Q: The target is a phosphopantetheine-binding protein from Pseudomonas.

Target sequence: MNTEITKRVFAIVRNHLPADSFATAFDSDTELQTLGLDSLAVAGVIVSLEETFGLRFPSQRITRQTFESVRTICAAIEDLVVAASAASQP

Starting nanobody binder, numbered sequentially along the chain: QVQLQESGGGLVQAGGSLRLSCAASGRTDRIKISGWFRQAPGKEREFVAAIVFVISRTYDADSVKGRFAISRDNAKNTVYLQMNSLKPEDTAVYYCAAVNRIVKVNIAEKYRYWGQGTQVTVSS

Here is the predicted structure of the unmutated complex.
């Protein structure tokens, strides 16, 4: 698991949850809908992720499965970074 | 603004080693990828190696794989290219480059910031 990606995703997600609900308690597997992350908050998370990581989410990646948990968001970020930057993929 | 300065180039015998450094200054907190390119006289600029900062993943051109290694010192905003088992074919001007976006690492036109280059000459 990439520690730097994980730290940044936690911080971004925490900033879009209801105040004080789970700032320090939830883990990478916690379902974000149960923490109160609604569709408007997901849009804000996407913007923050794209700015923080310098990437764009393709529309096919903007799904409930992608934004289910911190773990699934991190996996998507890793996939996008690898696909965009791989020297073997011209 | 980001400024890049290479150092560590010079003359070395075949089979020898050199370590290039690329010191970054300015708004370095936004850099996502740093890389090395080289250009020999009469040839096109060629990808050598890159590091994607957020995943600490390195990429090497096939021509240098196993001989060159890129690394980063986060505390010093410095990226290194360790060059071992040098060959006369490695003779070139080596350029450090950086960009504040995730891009394909081997496409020179995607890099925004460039150093002035440092000469590496490998004699046989």
């Amino acid at each position: 698991m990439n520690t730097e990606i994980t730290k940044r995703v936690f911080a971004i997600v925490r900033n879009h949850l209801p105040a004080d609900s789970f700032a320090t308690a939830f883990d990478s597997d916690t379902e974000l809908q149960t923490l109160g992350l609604d569709s408007l908050a997901v849009a804000g998370v996407i913007v923050s992720l794209e700015e923080t990581f310098g990437l764009r989410f393709p529309s096919q990646r903007i799904t409930r499965q992608t934004f289910e948990s911190v773990r699934t968001i991190c996996a998507a970020i890793e996939d996008l970074v690898v696909a965009a930057s791989a020297a073997s993929q011209p | 603004q980001v400024q890049l300065q290479e150092s560590g180039g010079g003359l070395v015998q075949a089979g020898g080693s050199l370590r290039l450094s690329c010191a970054a200054s300015g708004r370095t907190d936004r850099i996502k990828i740093s890389g090395w390119f080289r250009q020999a006289p009469g040839k096109e600029r060629e990808f050598v190696a890159a590091i994607v900062f957020v995943i600490s993943r390195t990429y090497d051109a096939d021509s240098v794989k196993g001989r060159f290694a890129i690394s980063r010192d986060n505390a010093k905003n410095t990226v290194y290219l360790q060059m071992n088992s040098l060959k006369p074919e490695d003779t070139a001007v080596y350029y450090c480059a950086a960009v504040n976006r995730i891009v394909k690492v081997n496409i020179a036109e995607k890099y925004r910031y460039w150093g002035q280059g440092t000469q590496v000459t490998v004699s046989s």

A: All structures and effects on binding described here come from computer prediction, not laboratory measurement.

Q: With valine 54 to proline and tyrosine 59 to lysine, does the binder hold the target more tightly or more loosely?

A: Far more loosely, by prediction. In the starting design, our template, CDR2's Val54 touches the target's Ile5 and Phe53 and makes a backbone hydrogen bond with its Asn2, while Tyr59 hydrogen-bonds to target Ser85. The variant has no reliable pose. Proline may distort the loop, or lysine may replace the ring poorly.

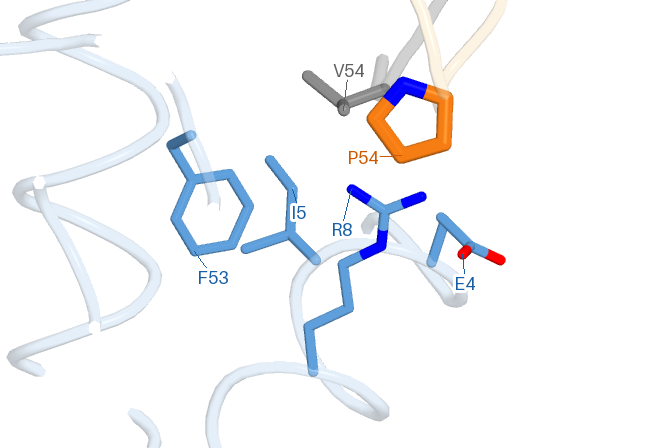
Valine 54 to proline on the earlier pose, near target Ile5 and Phe53, with the old side chain gray, the new orange and target residues blue. Here and below, any dashes link polar atoms that lie close in one sampled model; a bond that most other predictions lack is treated as absent in the text.

Q: If we mutate arginine 57 to glutamine and lysine 104 to arginine, do we lose affinity?

A: Yes, predicted affinity falls. Position 57 loses its faint contact with target Val82. Lys104, in CDR3, pairs backbones with target Ala84 and hydrogen-bonds to the backbone of target Gln89 and Pro90. The binder now docks differently, with Arg104 only grazing target Asp38 and Leu40.

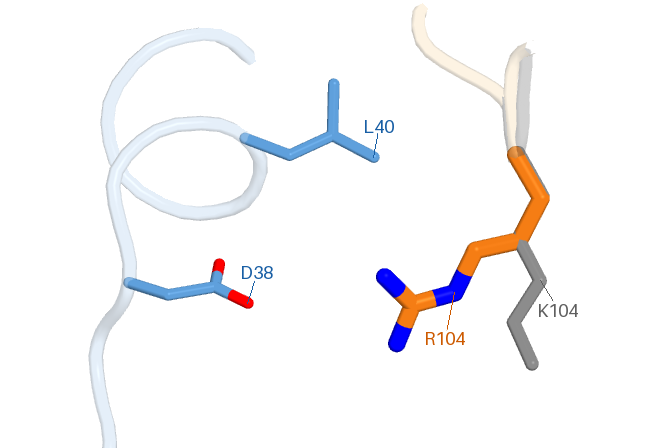
Lysine 104 to arginine near target Asp38 and Leu40, with the old binder laid onto the new pose.

Q: Do isoleucine 102 to tryptophan and valine 105 to leucine make a weaker binder?

A: Yes, far weaker in the model, with no trustworthy pose. Ile102 pairs backbones with target Gly54 and rests on target Val81; Val105 pairs backbones with target Ser85. Larger side chains may disrupt these close approaches.

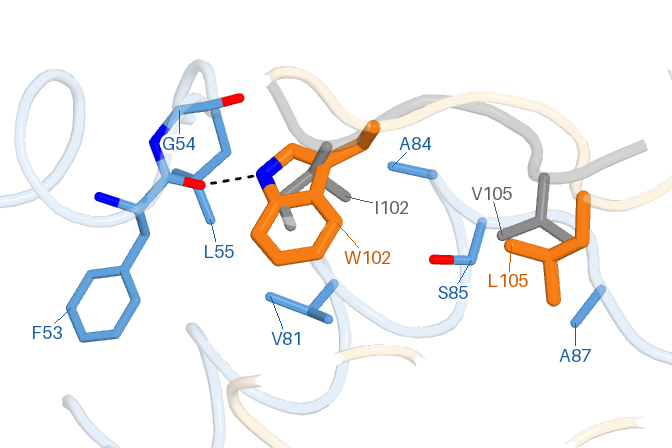
Isoleucine 102 to tryptophan and valine 105 to leucine, near target Gly54, Val81 and Ser85.

Q: Is binding tighter or looser with lysine 32 to threonine and isoleucine 102 to phenylalanine?

A: Looser, as computed. Lys32, in CDR1, lies against target Phe53 and hydrogen-bonds to the backbone of target Thr52; the shorter threonine makes no lasting contact. Phe102 touches target Phe53 and Val81 but loses the pairing with Gly54. Either loss could matter.

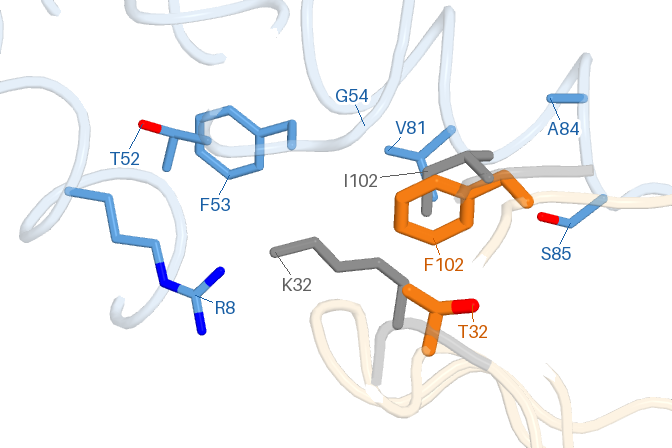
Lysine 32 to threonine and isoleucine 102 to phenylalanine, near target Thr52, Phe53 and Val81.

Q: Do we lose affinity with isoleucine 102 to valine and lysine 104 to phenylalanine?

A: Yes, the predicted loss is large, and no dependable pose emerges. Valine offers less surface for target Val81, and phenylalanine lacks the amine that can bond to the target's tail, but their effects cannot be separated.

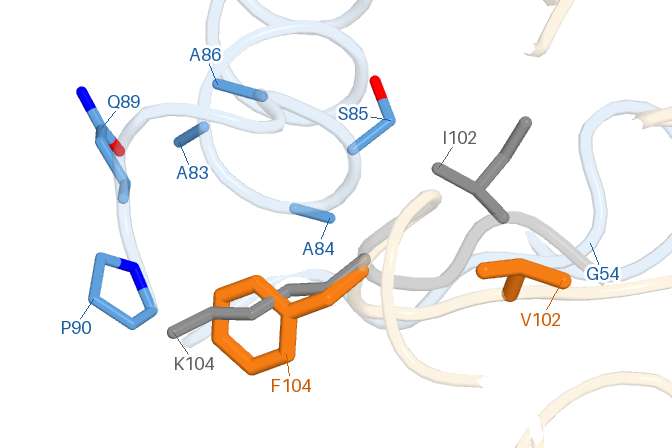
Isoleucine 102 to valine and lysine 104 to phenylalanine on the earlier pose, near target Gly54, Ala84 and Gln89.

Q: Do arginine 101 to histidine and valine 103 to asparagine weaken the binder?

A: Yes, severely, according to the model, which cannot place it reliably. Arg101 only brushes target Gly54, and Val103 target Ala84 and Ser85, so contacts explain little. These residues may help shape CDR3.

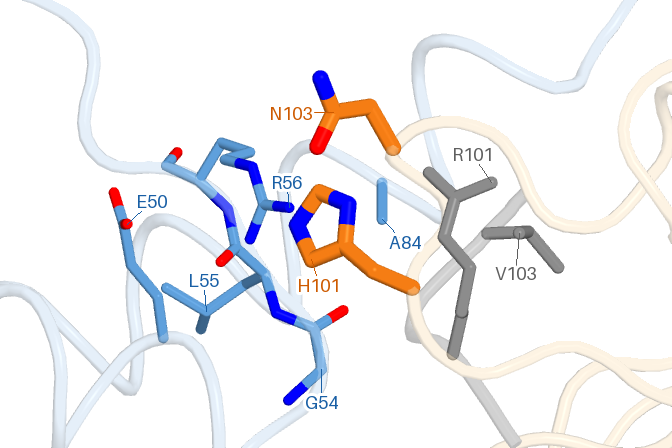
Arginine 101 to histidine and valine 103 to asparagine, near target Gly54 and Ala84.

Q: Does combining lysine 104 to arginine with asparagine 106 to serine tighten or loosen binding?

A: It is predicted to tighten it. Arg104 keeps the pairing with target Ala84 but drops the hydrogen bonds to Gln89 and Pro90. Ser106, like asparagine, bonds to the backbone of target Ala87. Binder Ile102 gains contact with target Ala84, perhaps reflecting a better-seated loop. Both mutations enter the template.

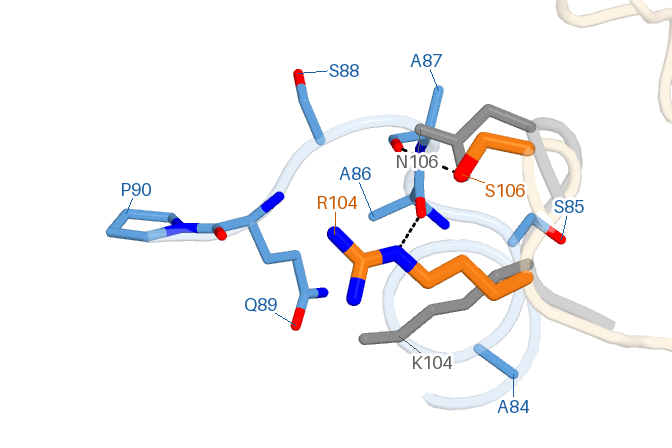
Lysine 104 to arginine and asparagine 106 to serine, along target Ala84 to Pro90.

Q: If we mutate isoleucine 102 to leucine alone, do we lose affinity?

A: Yes, computed affinity drops sharply, and no credible pose remains. Isoleucine sits on target Val81 and Ala84 while pairing with Gly54. Leucine has the same size but branches farther from the backbone, so shape seems to matter beyond hydrophobicity.

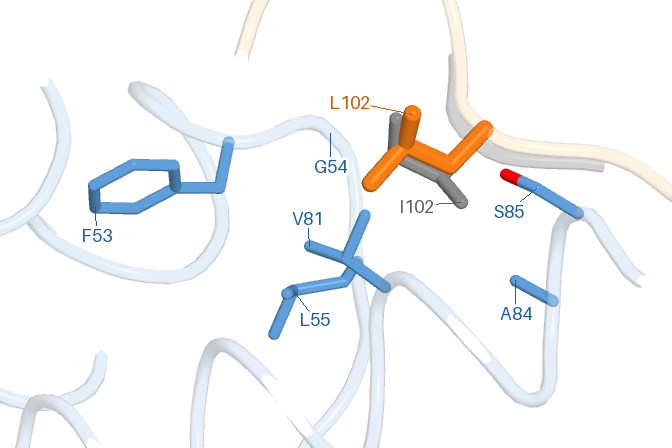
Isoleucine 102 to leucine, near target Gly54, Val81 and Ala84.

Q: Does valine 105 to isoleucine make a weaker binder?

A: No, predicted binding is about unchanged. Isoleucine, branched like valine, preserves the pairing with target Ser85 and the packing on Ser85 and Ala87. Elsewhere, binder Ile102 gains a little contact while Tyr59 and Ser106 lose some. The template keeps valine.

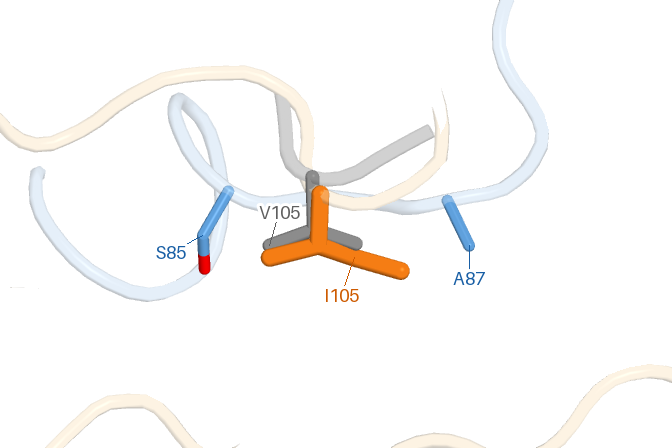
Valine 105 to isoleucine, beside target Ser85 and Ala87.

Q: Does valine 103 to tryptophan bind more tightly or more loosely than the template?

A: Much more loosely in the prediction, with no convincing pose. Valine's light contact with target Ala84 and Ser85 hardly explains this; the bulky ring may disturb the loop's shape.

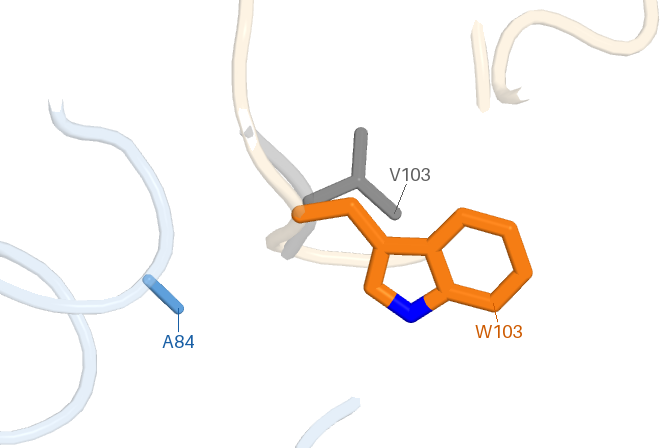
Valine 103 to tryptophan on the earlier pose, near target Ala84.

Q: Do we lose affinity with isoleucine 55 to valine and isoleucine 102 to valine?

A: Yes, a large loss is expected, and the pose becomes uncertain. Both isoleucines press on target Val81, so removing a methyl group from each may leave that hydrophobic patch poorly covered.

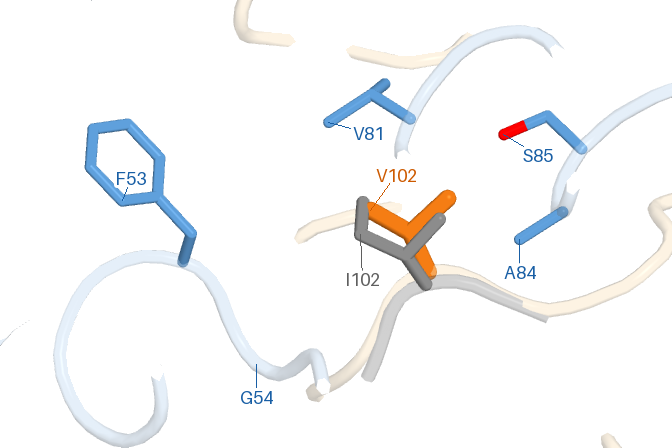
Isoleucine 102 to valine on the earlier pose, near target Phe53, Val81 and Ala84.

Q: Does valine 54 to isoleucine weaken the binder?

A: No, the model makes it stronger. Isoleucine retains valine's contacts with target Asn2, Glu4, Phe53 and Val81 and also reaches Ile5, probably filling the hydrophobic surface between helices better. Binder Tyr59 also regains its hydrogen bond to target Ser85. This design becomes the template.

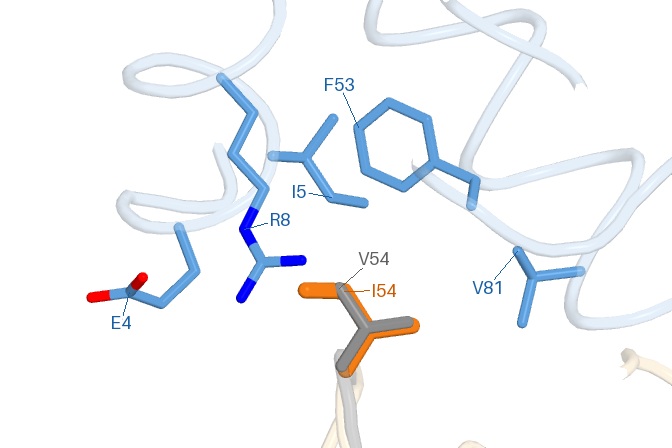
Valine 54 to isoleucine, near target Ile5, Phe53 and Val81.

Q: Is binding tighter or looser with isoleucine 33 to leucine and isoleucine 55 to valine?

A: Far looser, by prediction. Position 33 loses its slight contact with target Ser85, and Val55 touches target Ile5 instead of Val81. Binder Ile54 also leaves Val81, and Val105 no longer pairs with Ser85, suggesting that the whole interface slips.

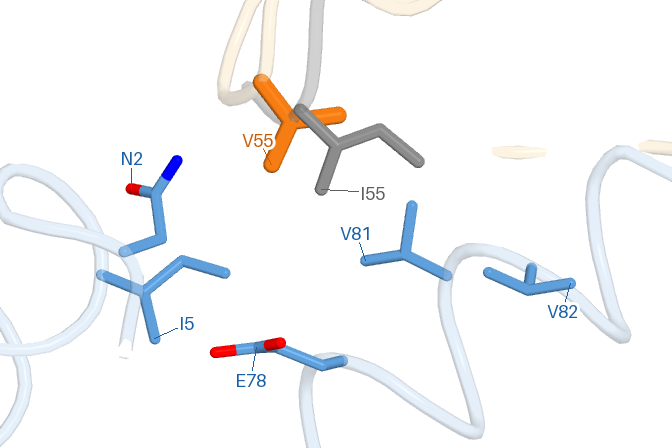
Isoleucine 55 to valine, near target Ile5 and Val81.

Q: If we mutate lysine 32 to leucine and tyrosine 59 to arginine, do we lose affinity?

A: Yes, modelled affinity falls. Leu32 still touches target Phe53, but its side chain cannot hydrogen-bond to Thr52. Arg59 bonds to the backbone of target Val82 and Ser85 but gives up tyrosine's packing on Ala86 and Ala87. Binder Val105 loses its backbone pairing, and added CDR2 packing apparently fails to compensate.

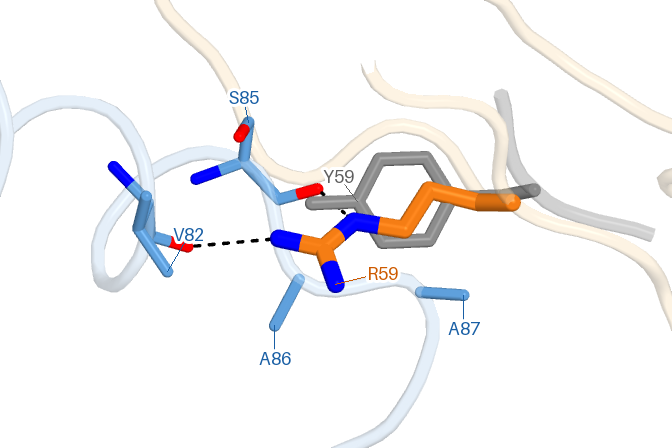
Tyrosine 59 to arginine, near target Val82, Ser85 and Ala87.

Q: Do isoleucine 33 to arginine and arginine 101 to glycine make a weaker binder?

A: Yes, far weaker as computed, with no settled pose. Ile33 merely skims target Ser85, and Arg101 target Gly54, so the cause may lie in the binder's own structure.

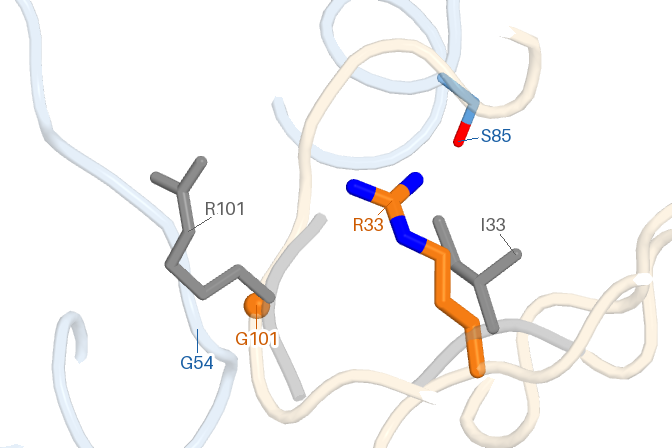
Isoleucine 33 to arginine and arginine 101 to glycine, near target Ser85 and Gly54.

Q: Do arginine 104 to proline and serine 106 to asparagine tighten or loosen binding?

A: They tighten it in the prediction. Pro104 gives up arginine's pairing with target Ala84 and its broad contact with the tail, resting on target Ser88. Asn106 hydrogen-bonds to the backbone of Ser88, where serine used Ala87, and binder Ile107 also meets Ser88. Proline may stiffen the loop favorably, though neither mutation is isolated. Both join the template.

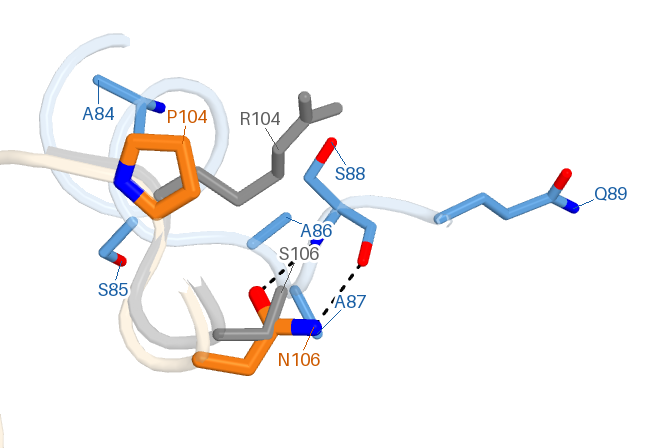
Arginine 104 to proline and serine 106 to asparagine, along target Ala84 to Gln89.

Q: Do we lose affinity with arginine 57 to lysine and arginine 101 to glycine?

A: No, predicted affinity holds about level, and the template stays. Lys57 loses a marginal contact with target Val82, while Gly101 still grazes target Gly54. Both arginines seem dispensable here, which casts suspicion on arginine at 33 in the earlier pair.

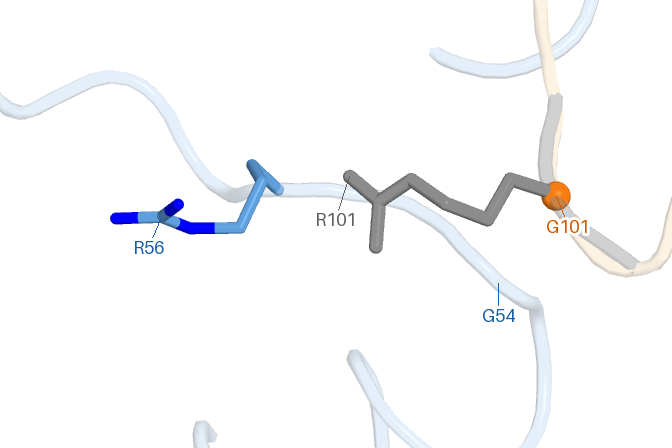
Arginine 101 to glycine, near target Gly54 and Arg56.

Q: Does proline 104 to phenylalanine weaken the binder?

A: Yes, greatly, in the model. Phenylalanine restores the pairing with target Ala84 and touches Ala86 and Gln89. However, binder Val105 loses its pairing with target Ser85, and Asn106 and Ile107 lose their bond and packing, respectively, at Ser88. The ring seems to gain contacts at its neighbors' expense.

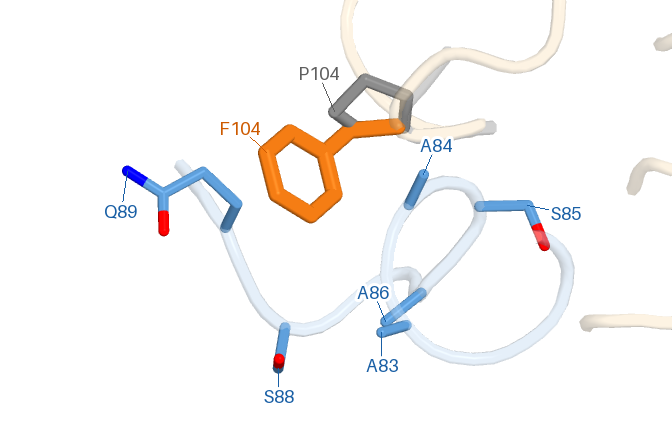
Proline 104 to phenylalanine, near target Ala84, Ala86 and Ser88.

Q: Does lysine 32 to asparagine bind more tightly or more loosely?

A: More loosely, as predicted. Asparagine only brushes target Thr52, Phe53 and Gly54. It is probably too short to lie along Phe53 and bond to the Thr52 backbone as lysine does.

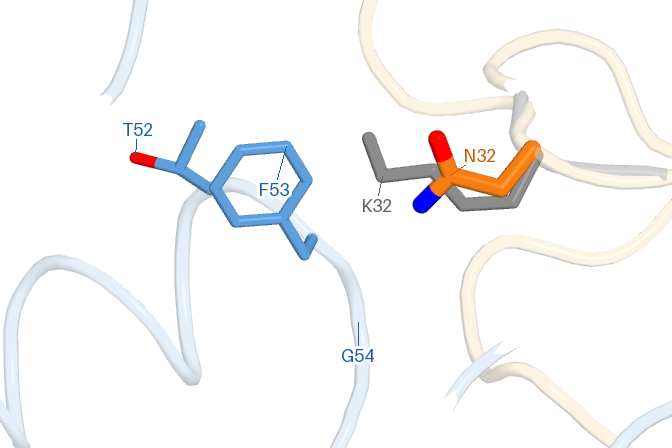
Lysine 32 to asparagine, near target Thr52, Phe53 and Gly54.

Q: Which design is best overall?

A: The current template, which has a confidently modelled interface and is predicted to bind far better than the start. Position 106 has returned to asparagine, so the net mutations are valine 54 to isoleucine and lysine 104 to proline.

Final sequence: QVQLQESGGGLVQAGGSLRLSCAASGRTDRIKISGWFRQAPGKEREFVAAIVFIISRTYDADSVKGRFAISRDNAKNTVYLQMNSLKPEDTAVYYCAAVNRIVPVNIAEKYRYWGQGTQVTVSS

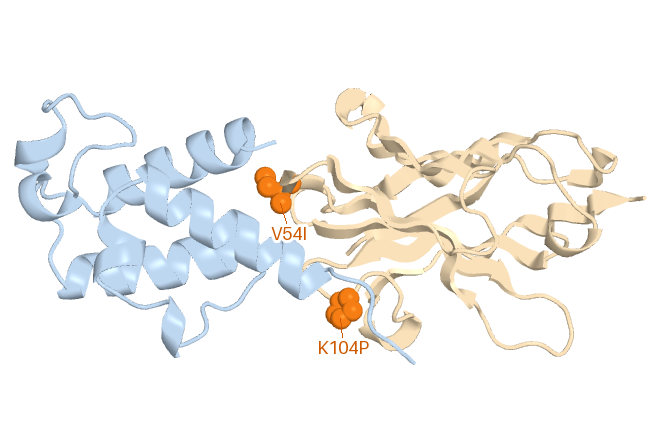
The final complex, with the target pale blue, the binder pale orange and side chains differing from the start as orange spheres.

Q: What does this target want from a binder?

A: The predictions favor isoleucines at binder positions 54, 55 and 102, covering the hydrophobic patch around target Ile5, Phe53 and Val81. They favor a long lysine at 32 to reach target Thr52 and Phe53, and tyrosine at 59 to hydrogen-bond to target Ser85. CDR3 does best pairing backbones with target Gly54 through Ile102 and with Ser85 through valine or isoleucine at 105, while Pro104, Asn106 and Ile107 gather around target Ser88.

The predictions argue against leucine at 102, asparagine at 32 and bulky rings at 103 or 104. Less certainly, since those mutations come in pairs, they discourage shortening Ile55 or replacing Ile33. Above all, they favor preserving those two backbone pairings over adding contacts that displace them.